Scientist: The target is an archaeal PIN domain-containing protein: MSESRRREWLVIPDTNFLLVPGQFGVDIIDELHRILDVKFKVVVPNVVLDELNIIERKSWRRDLMAVKMAKKLAERFETVKIGRFGERPIDDHILDFAVKNERVIVCTNDKGLKKRLRERGIPVVHLRSKKILELEGMVE

The starting design is a 68-residue minibinder: DRAEAERLARELEAEIDRRGAPDPDDYYDVANEWFDARPLSASVWWAVQEFFLALVDELEARLRREAQ

The predicted pose of the binder on its target:
Amino acid sequence: MSESRRREWLVIPDTNFLLVPGQFGVDIIDELHRILDVKFKVVVPNVVLDELNIIERKSWRRDLMAVKMAKKLAERFETVKIGRFGERPIDDHILDFAVKNERVIVCTNDKGLKKRLRERGIPVVHLRSKKILELEGMVE
Amino acid sequence: DRAEAERLARELEAEIDRRGAPDPDDYYDVANEWFDARPLSASVWWAVQEFFLALVDELEARLRREAQ
Repeated sequence: MSESRRREWLVIPDTNFLLVPGQFGVDIIDELHRILDVKFKVVVPNVVLDELNIIERKSWRRDLMAVKMAKKLAERFETVKIGRFGERPIDDHILDFAVKNERVIVCTNDKGLKKRLRERGIPVVHLRSKKILELEGMVE
Repeated sequence: DRAEAERLARELEAEIDRRGAPDPDDYYDVANEWFDARPLSASVWWAVQEFFLALVDELEARLRREAQ
């Protein structure tokens, strides 16, 4: 019983959240360490990686630079399979994963996904003022 | 990180010059290849990227003046 409570939290970014470092110069890992006082690891959904590859093919100039930075950042983290790309909206896969697992935090700037997550008591991290990350919800 | 970013920004500018890049698309092609080849921290990457975007802005301004 006491051993299981030492599990670390999973931090799940959506696609647009991984673009933040290249778009706004925010070090999302440093910010996560600043606002979260629990053990955590960032884990990237397979469907998010698939979406980054699609965005890369459509991107040029500054947008392409942001996608390439997002992909390099994502390479630092473990991947989790949460569904098949194209079967359902990515937001549905993320919500289903977060509901089925204990100790999940979702990083998203999408107000619709945030609302759905918060209604289920799932903590959300989002970007505020294009400069800092902010946690909504309890991480205990 | 700032001193490192400044050195790297000068190296990128020199590479753009060496390649003889004539327009913004060529600037971006050189920069993307340059970044792909290097393991940079996020802060250094961002700082070099900001310098690079300023180079593109300066080039675009020059090209507009020459077209008038």

Where do they meet?

Colleague: All structures and binding effects here are computed, not observed. The binder's second and third helices cover a helical stretch of the target, where Met65 and Met69 offer a nonpolar surface among positively charged Arg61, Arg62, Lys68 and Lys72. The site extends to a neighbouring target segment, Gly22 to Gly25.

Scientist: Would Asp25Glu + Arg38Leu + Glu50Asp make the binder better?

Colleague: Probably not; predicted binding is far worse. Originally, Asp25 in helix 2 forms a salt bridge with target Arg61, the backbone of loop residue Arg38 hydrogen-bonds to target Lys72, and Glu50 in helix 3 has no lasting contact. The mutant cannot be placed reliably, and no single substitution can be blamed.

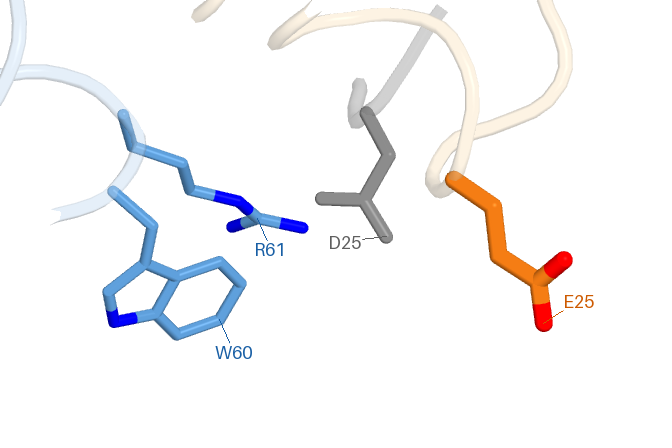
Asp25Glu overlaid on the earlier pose, with the old side chain gray, the new one orange, and target Trp60 and Arg61 blue. The close-ups each come from a single predicted structure, whose polar contacts are dashed; the discussion ignores those that don't recur across predictions.

Scientist: What happens to binding in the Pro24Glu + Trp46Ser + Phe52Leu mutant?

Colleague: It is predicted to drop sharply, with no dependable binding position. Pro24 in helix 2 only grazes target Arg61, but in helix 3, Trp46 covers target Gly22 to Gly25 and Phe52 rests on target Met65. Little serine could leave a gap, though its effect isn't isolated.

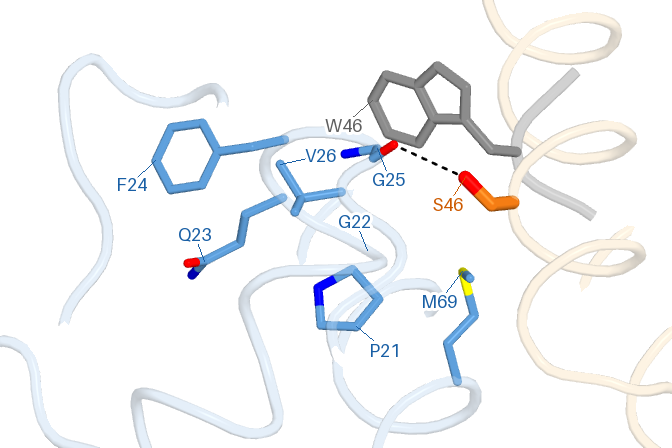
Trp46Ser with target Pro21 to Val26 and Met69.

Scientist: Evaluate Phe52Ile: better binder, worse binder, or equivalent?

Colleague: A much worse binder, by prediction. The ring lying against target Met65 is gone, and no convincing complex forms. Isoleucine branches close to the backbone, which may suit this helical position poorly.

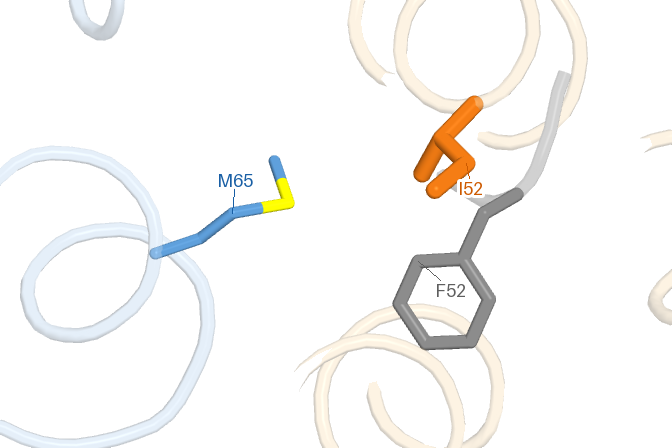
Phe52Ile beside target Met65.

Scientist: What does Asp36Trp do to binding?

Colleague: It greatly weakens predicted binding. Asp36 in helix 2 pairs with target Lys68, while its backbone hydrogen-bonds to target Lys72. The mutant's placement is uncertain, but a bulky, neutral ring plausibly fits badly beside those lysines.

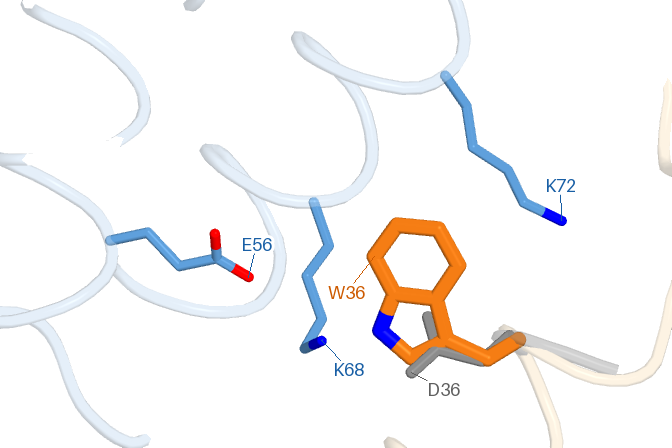
Asp36Trp overlaid on the earlier pose, with target Glu56, Lys68 and Lys72.

Scientist: After Phe35Leu, does the binder bind more or less avidly?

Colleague: Less avidly, the predictions suggest. Phe35 in helix 2 touches target Met65 and makes a backbone hydrogen bond to target Lys72; leucine maintains neither. The binder shifts, and its Asp26 replaces Asp25 in the salt bridge to target Arg61. The ring's reach seems to help seat this helix.

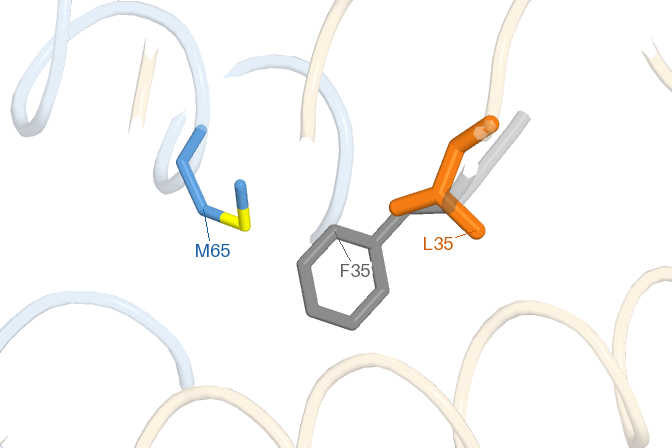
Phe35Leu beside target Met65.

Scientist: Tell me whether Tyr28Gln binds better or worse than the best design so far.

Colleague: Worse, as modelled. Tyr28 in helix 2 lies against target Arg61 and Met65, whereas glutamine meets target Trp60 and Leu64. Binder Phe52 also loses Met65, so the cost may come from uncovering that methionine.

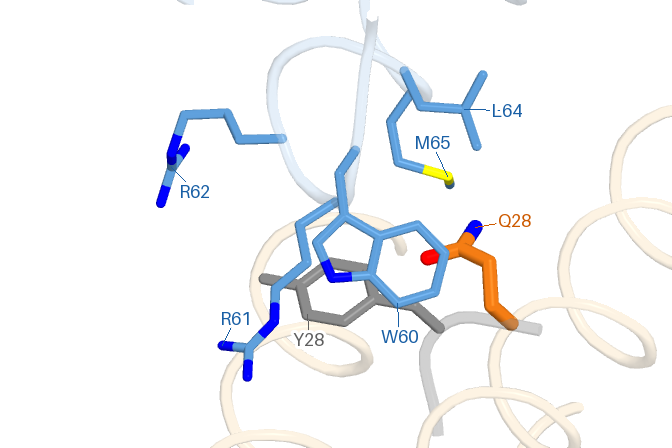
Tyr28Gln with target Trp60, Arg61, Leu64 and Met65.

Scientist: Would Phe35Tyr + Asp36Glu + Phe52Leu make the binder better?

Colleague: Probably not; computed binding is far worse, so the starting design stays. These modest changes alter both phenylalanines on target Met65 and the acid paired with target Lys68. Without a trustworthy complex, their effects can't be separated.

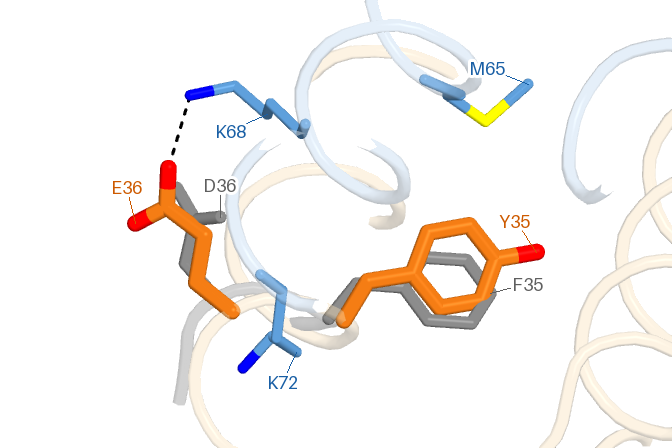
Phe35Tyr + Asp36Glu with target Met65, Lys68 and Lys72.

Scientist: What happens to binding in the Trp46Phe mutant?

Colleague: It is predicted to go up, making this the best design so far. The smaller ring leaves target Gly22 to Gly25 for Met69, Lys72 and Leu73. The binder resettles, with Asp25 and Asp29 against target Arg61 and Tyr28 against target Arg62, although Asp36 and Gln49 lose hydrogen bonds. The benefit may lie in the overall seating as much as in the ring's nonpolar contacts.

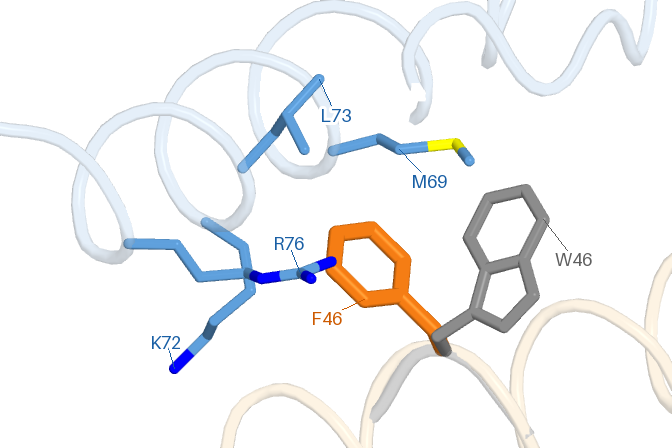
Trp46Phe with target Met69, Lys72 and Leu73, the old binder overlaid on the new pose.

Scientist: Evaluate Asp25Glu + Ala42Gln + Trp45Glu: better, worse, or equivalent?

Colleague: Far worse in predicted binding, with no clear docking position. Asp25 normally pairs with target Arg61. In helix 3, Ala42 sits against target Lys72 and Arg76, and Trp45 spans target Met65, Lys68, Met69 and Lys72. Putting a charge against the methionines could be costly, but all three substitutions remain suspects.

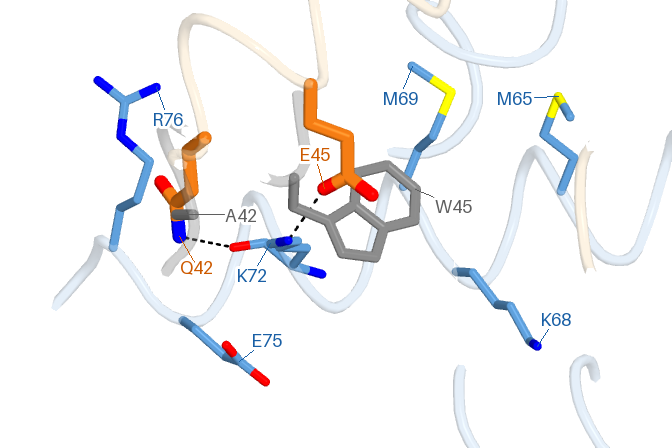
Ala42Gln + Trp45Glu with target Met65, Met69, Lys72 and Arg76.

Scientist: What does Glu11Gln + Tyr28Phe + Asn32Arg do to binding?

Colleague: It is expected to weaken it severely. Glu11 in helix 1 has no regular partner, while Tyr28 contacts target Arg61, Arg62 and Met65. Asn32 in helix 2 hydrogen-bonds to the target's Arg61 backbone and nestles against Leu64 and Lys68. Arginine might crowd that spot, though there is no reliable mutant complex to check.

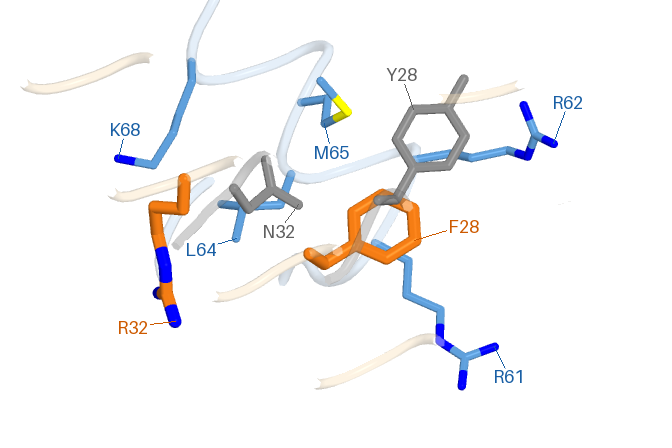
Tyr28Phe + Asn32Arg with target Arg61, Arg62, Leu64, Met65 and Lys68.

Scientist: After Tyr28Trp, does the binder bind more or less avidly?

Colleague: Less avidly, by prediction. Tryptophan keeps tyrosine's target partners, Arg61, Arg62 and Met65, but the binder moves. Its Asp36 gains contacts with target Lys68 and Lys72, while its Asp29 loses a salt bridge to Arg61. The larger ring may push the neighbouring acids out of position.

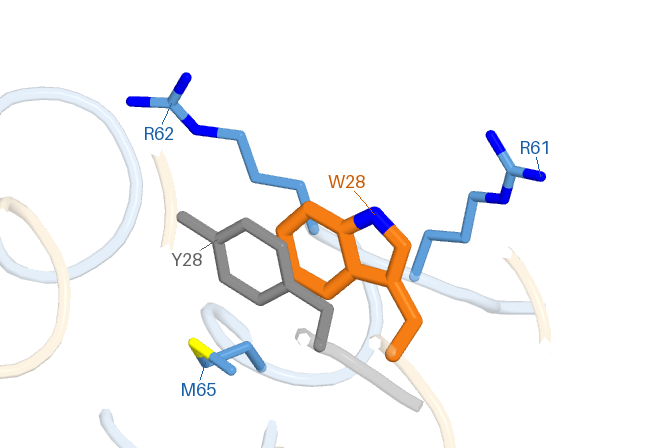
Tyr28Trp with target Arg61, Arg62 and Met65.

Scientist: Tell me whether Trp45Phe binds better or worse than the best design so far.

Colleague: Better, as computed, and it is carried forward with Trp46Phe. Phenylalanine retains target Lys68 and Met69 but gives up Met65 and Lys72. Meanwhile, binder Phe46 reaches target Gly25 and Val26, and binder Gln49 hydrogen-bonds to the target's Pro21 backbone. A smaller ring apparently lets its neighbours approach more closely.

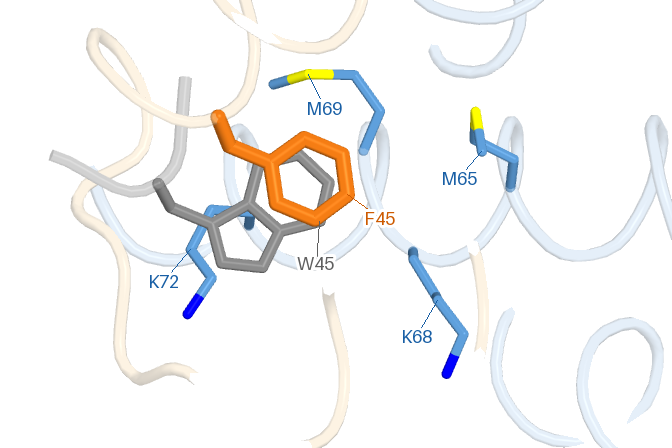
Trp45Phe with target Met65, Lys68, Met69 and Lys72.

Scientist: Would Phe45Asn make the binder better?

Colleague: Probably not; modelled binding is much worse. Where phenylalanine presses against target Lys68 and Met69, asparagine merely brushes Met69 and Lys72. Contacts rearrange elsewhere, with binder Asp29 and Asn32 losing their bonds to target Arg61. Position 45 seems to need a substantial nonpolar surface.

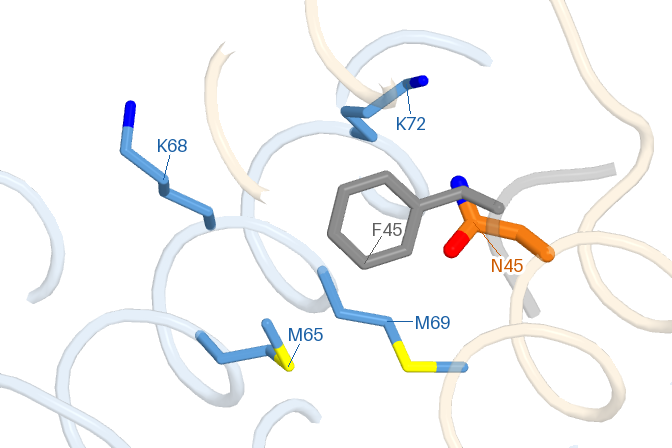
Phe45Asn with target Met65, Lys68, Met69 and Lys72.

Scientist: What happens to binding with Asp25Ala + Ala31Ile + Asn32His?

Colleague: Predicted binding falls steeply, and no credible arrangement emerges. Alanine removes the charge that pairs Asp25 with target Arg61. The other substitutions enlarge Ala31, which skims target Met65 from helix 2, and Asn32, which fits among target Arg61, Leu64, Met65 and Lys68. Lost attraction and crowding could both contribute.

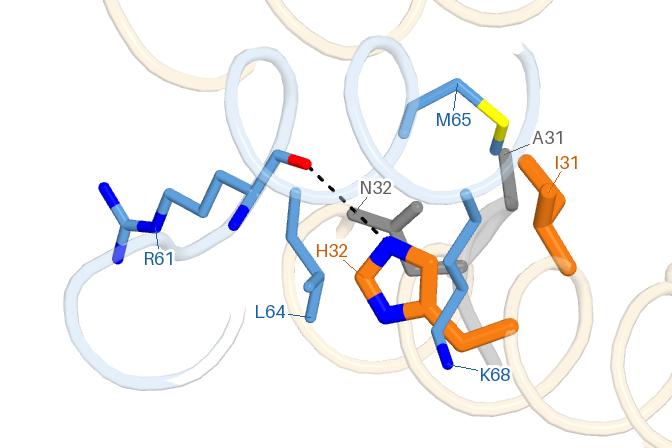
Ala31Ile + Asn32His with target Arg61, Leu64, Met65 and Lys68.

Scientist: Evaluate Asp29Tyr: better, worse, or equivalent?

Colleague: A worse binder, the predictions say. This helix 2 position trades its salt bridge with target Arg61 for contact with target Trp60. The binder shifts, bringing its Asp25 and Tyr28 to Trp60 too, while Asn32 loses its hydrogen bond to the target backbone. The new contacts apparently don't repay those losses.

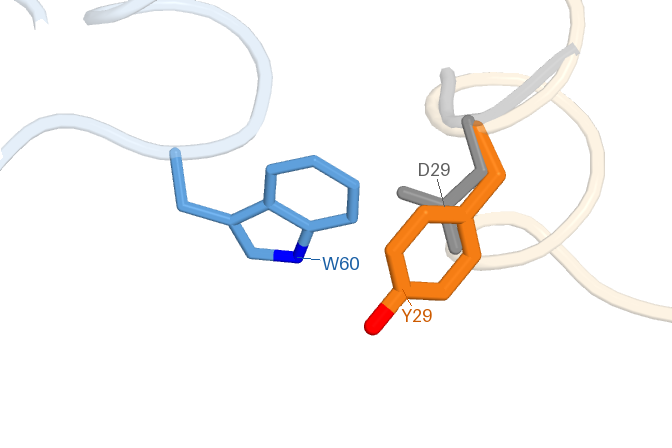
Asp29Tyr with target Trp60, the old binder overlaid on the new pose.

Scientist: What does Asn32Arg alone do to binding?

Colleague: It weakens computed binding drastically, leaving the binder without a settled position. Compact asparagine hydrogen-bonds to the target's Arg61 backbone. Arginine is probably too long for that space, and brings a positive charge between target Arg61 and Lys68.

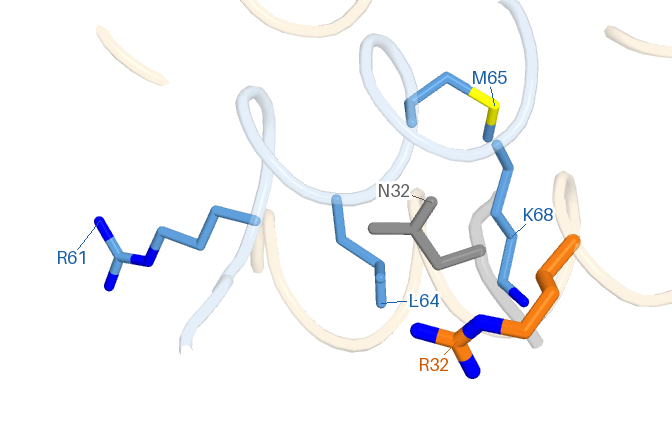
Asn32Arg with target Arg61, Leu64, Met65 and Lys68.

Scientist: After Phe52Leu alone, does the binder bind more or less avidly?

Colleague: Apparently neither; predicted binding is about unchanged, and Phe52 stays. Leucine still reaches target Met65, so a ring seems dispensable. That hints that isoleucine's shape, and the substitutions accompanying leucine, caused the earlier losses, although those mutants came from the starting design.

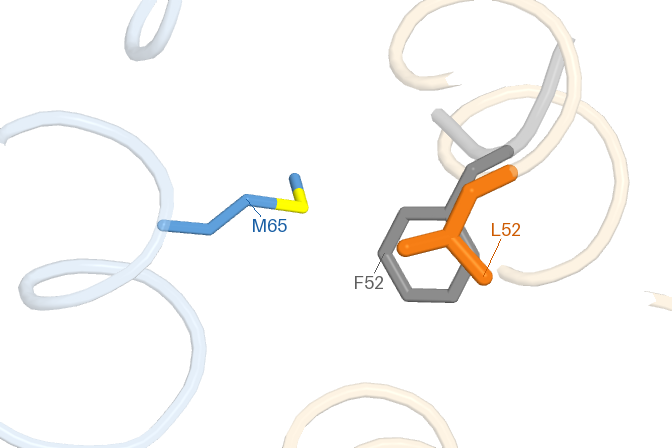
Phe52Leu beside target Met65.

Scientist: Tell me whether Val44Gln + Gln49Leu + Glu50Gln binds better or worse than the best design so far.

Colleague: Better, by prediction, and all three helix 3 substitutions are kept. Leu49 gives up glutamine's hydrogen bond to target Pro21, retains Gly22 and Met69, and adds Met65. Gln50 hydrogen-bonds to the backbone of target Gly25, which glutamate hardly reaches. Position 44 has no persistent contact either way. Binder Phe45 also gains target Met65 as Phe52 loses it. Nonpolar coverage and the new hydrogen bond may both help, but neither is isolated.

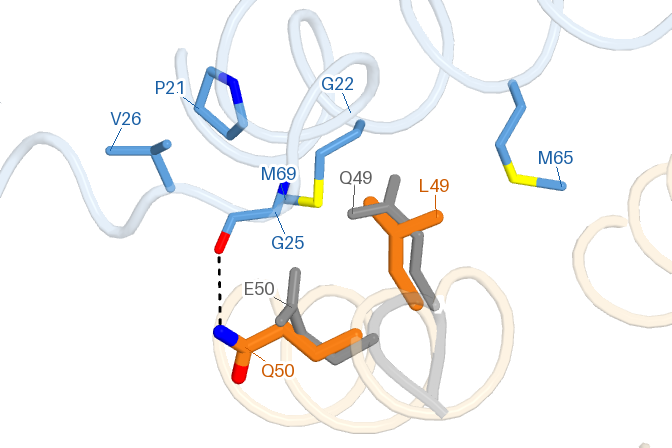
Gln49Leu + Glu50Gln with target Pro21, Gly22, Gly25, Met65 and Met69.

Scientist: Would Asp1Ser make the binder better?

Colleague: Probably not; modelled binding looks about the same, so it isn't kept. Neither residue engages the target from the binder's amino terminus. Some distant contacts change, including loss of the salt bridge from binder Asp29 to target Arg61, for no evident reason.

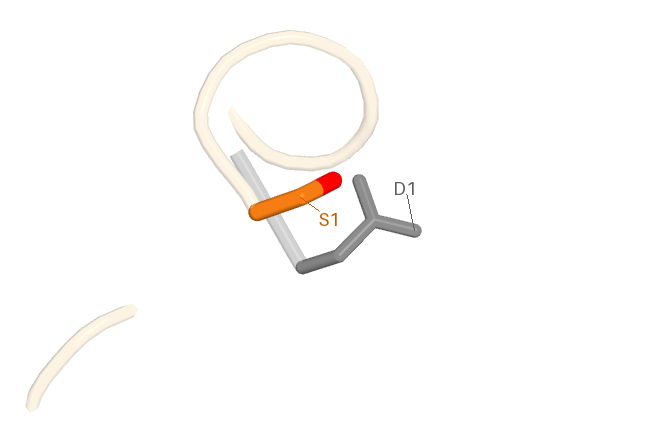
Asp1Ser, with no target residue near enough to draw.

Scientist: Which design is best overall?

Colleague: The one carrying Val44Gln + Trp45Phe + Trp46Phe + Gln49Leu + Glu50Gln. It is predicted to bind far better than the start, with a confidently modelled interface.

Its sequence is: DRAEAERLARELEAEIDRRGAPDPDDYYDVANEWFDARPLSASQFFAVLQFFLALVDELEARLRREAQ

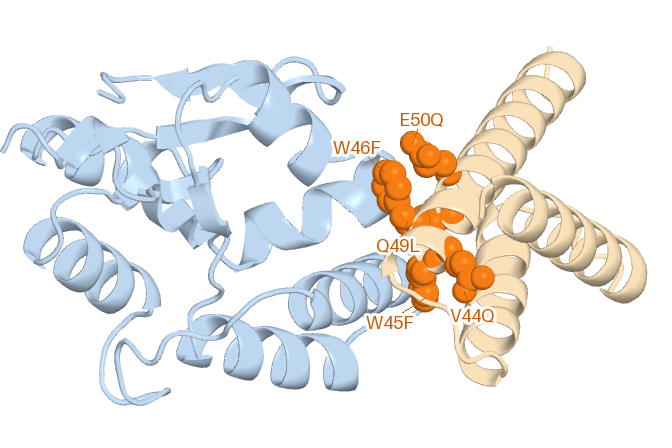
The final complex, with the target pale blue, the binder pale orange, and side chains that differ from the start as orange spheres.

Scientist: What does this target want from a binder?

Colleague: The predictions favor moderately sized nonpolar side chains over target Met65 and Met69, supplied by binder Phe35, Phe45, Phe46 and Leu49. Phenylalanine beats tryptophan at both 45 and 46, and position 52 accepts phenylalanine or leucine. Binder Gln50 adds a hydrogen bond to the target's Gly25 backbone, though it and Leu49 are supported only as a group with Gln44.

Along the binder's helix 2, they favor acids facing the target's positive charges: Asp25 and Asp29 for Arg61, and Asp36 for Lys68. Among these acids, Tyr28 covers target Arg61, Arg62 and Met65 and fares better than glutamine or tryptophan, while compact Asn32 bonds to the target backbone.

They argue against arginine at binder position 32, large rings replacing the acids at 29 and 36, leucine at 35, a small polar residue at 45, and isoleucine at 52.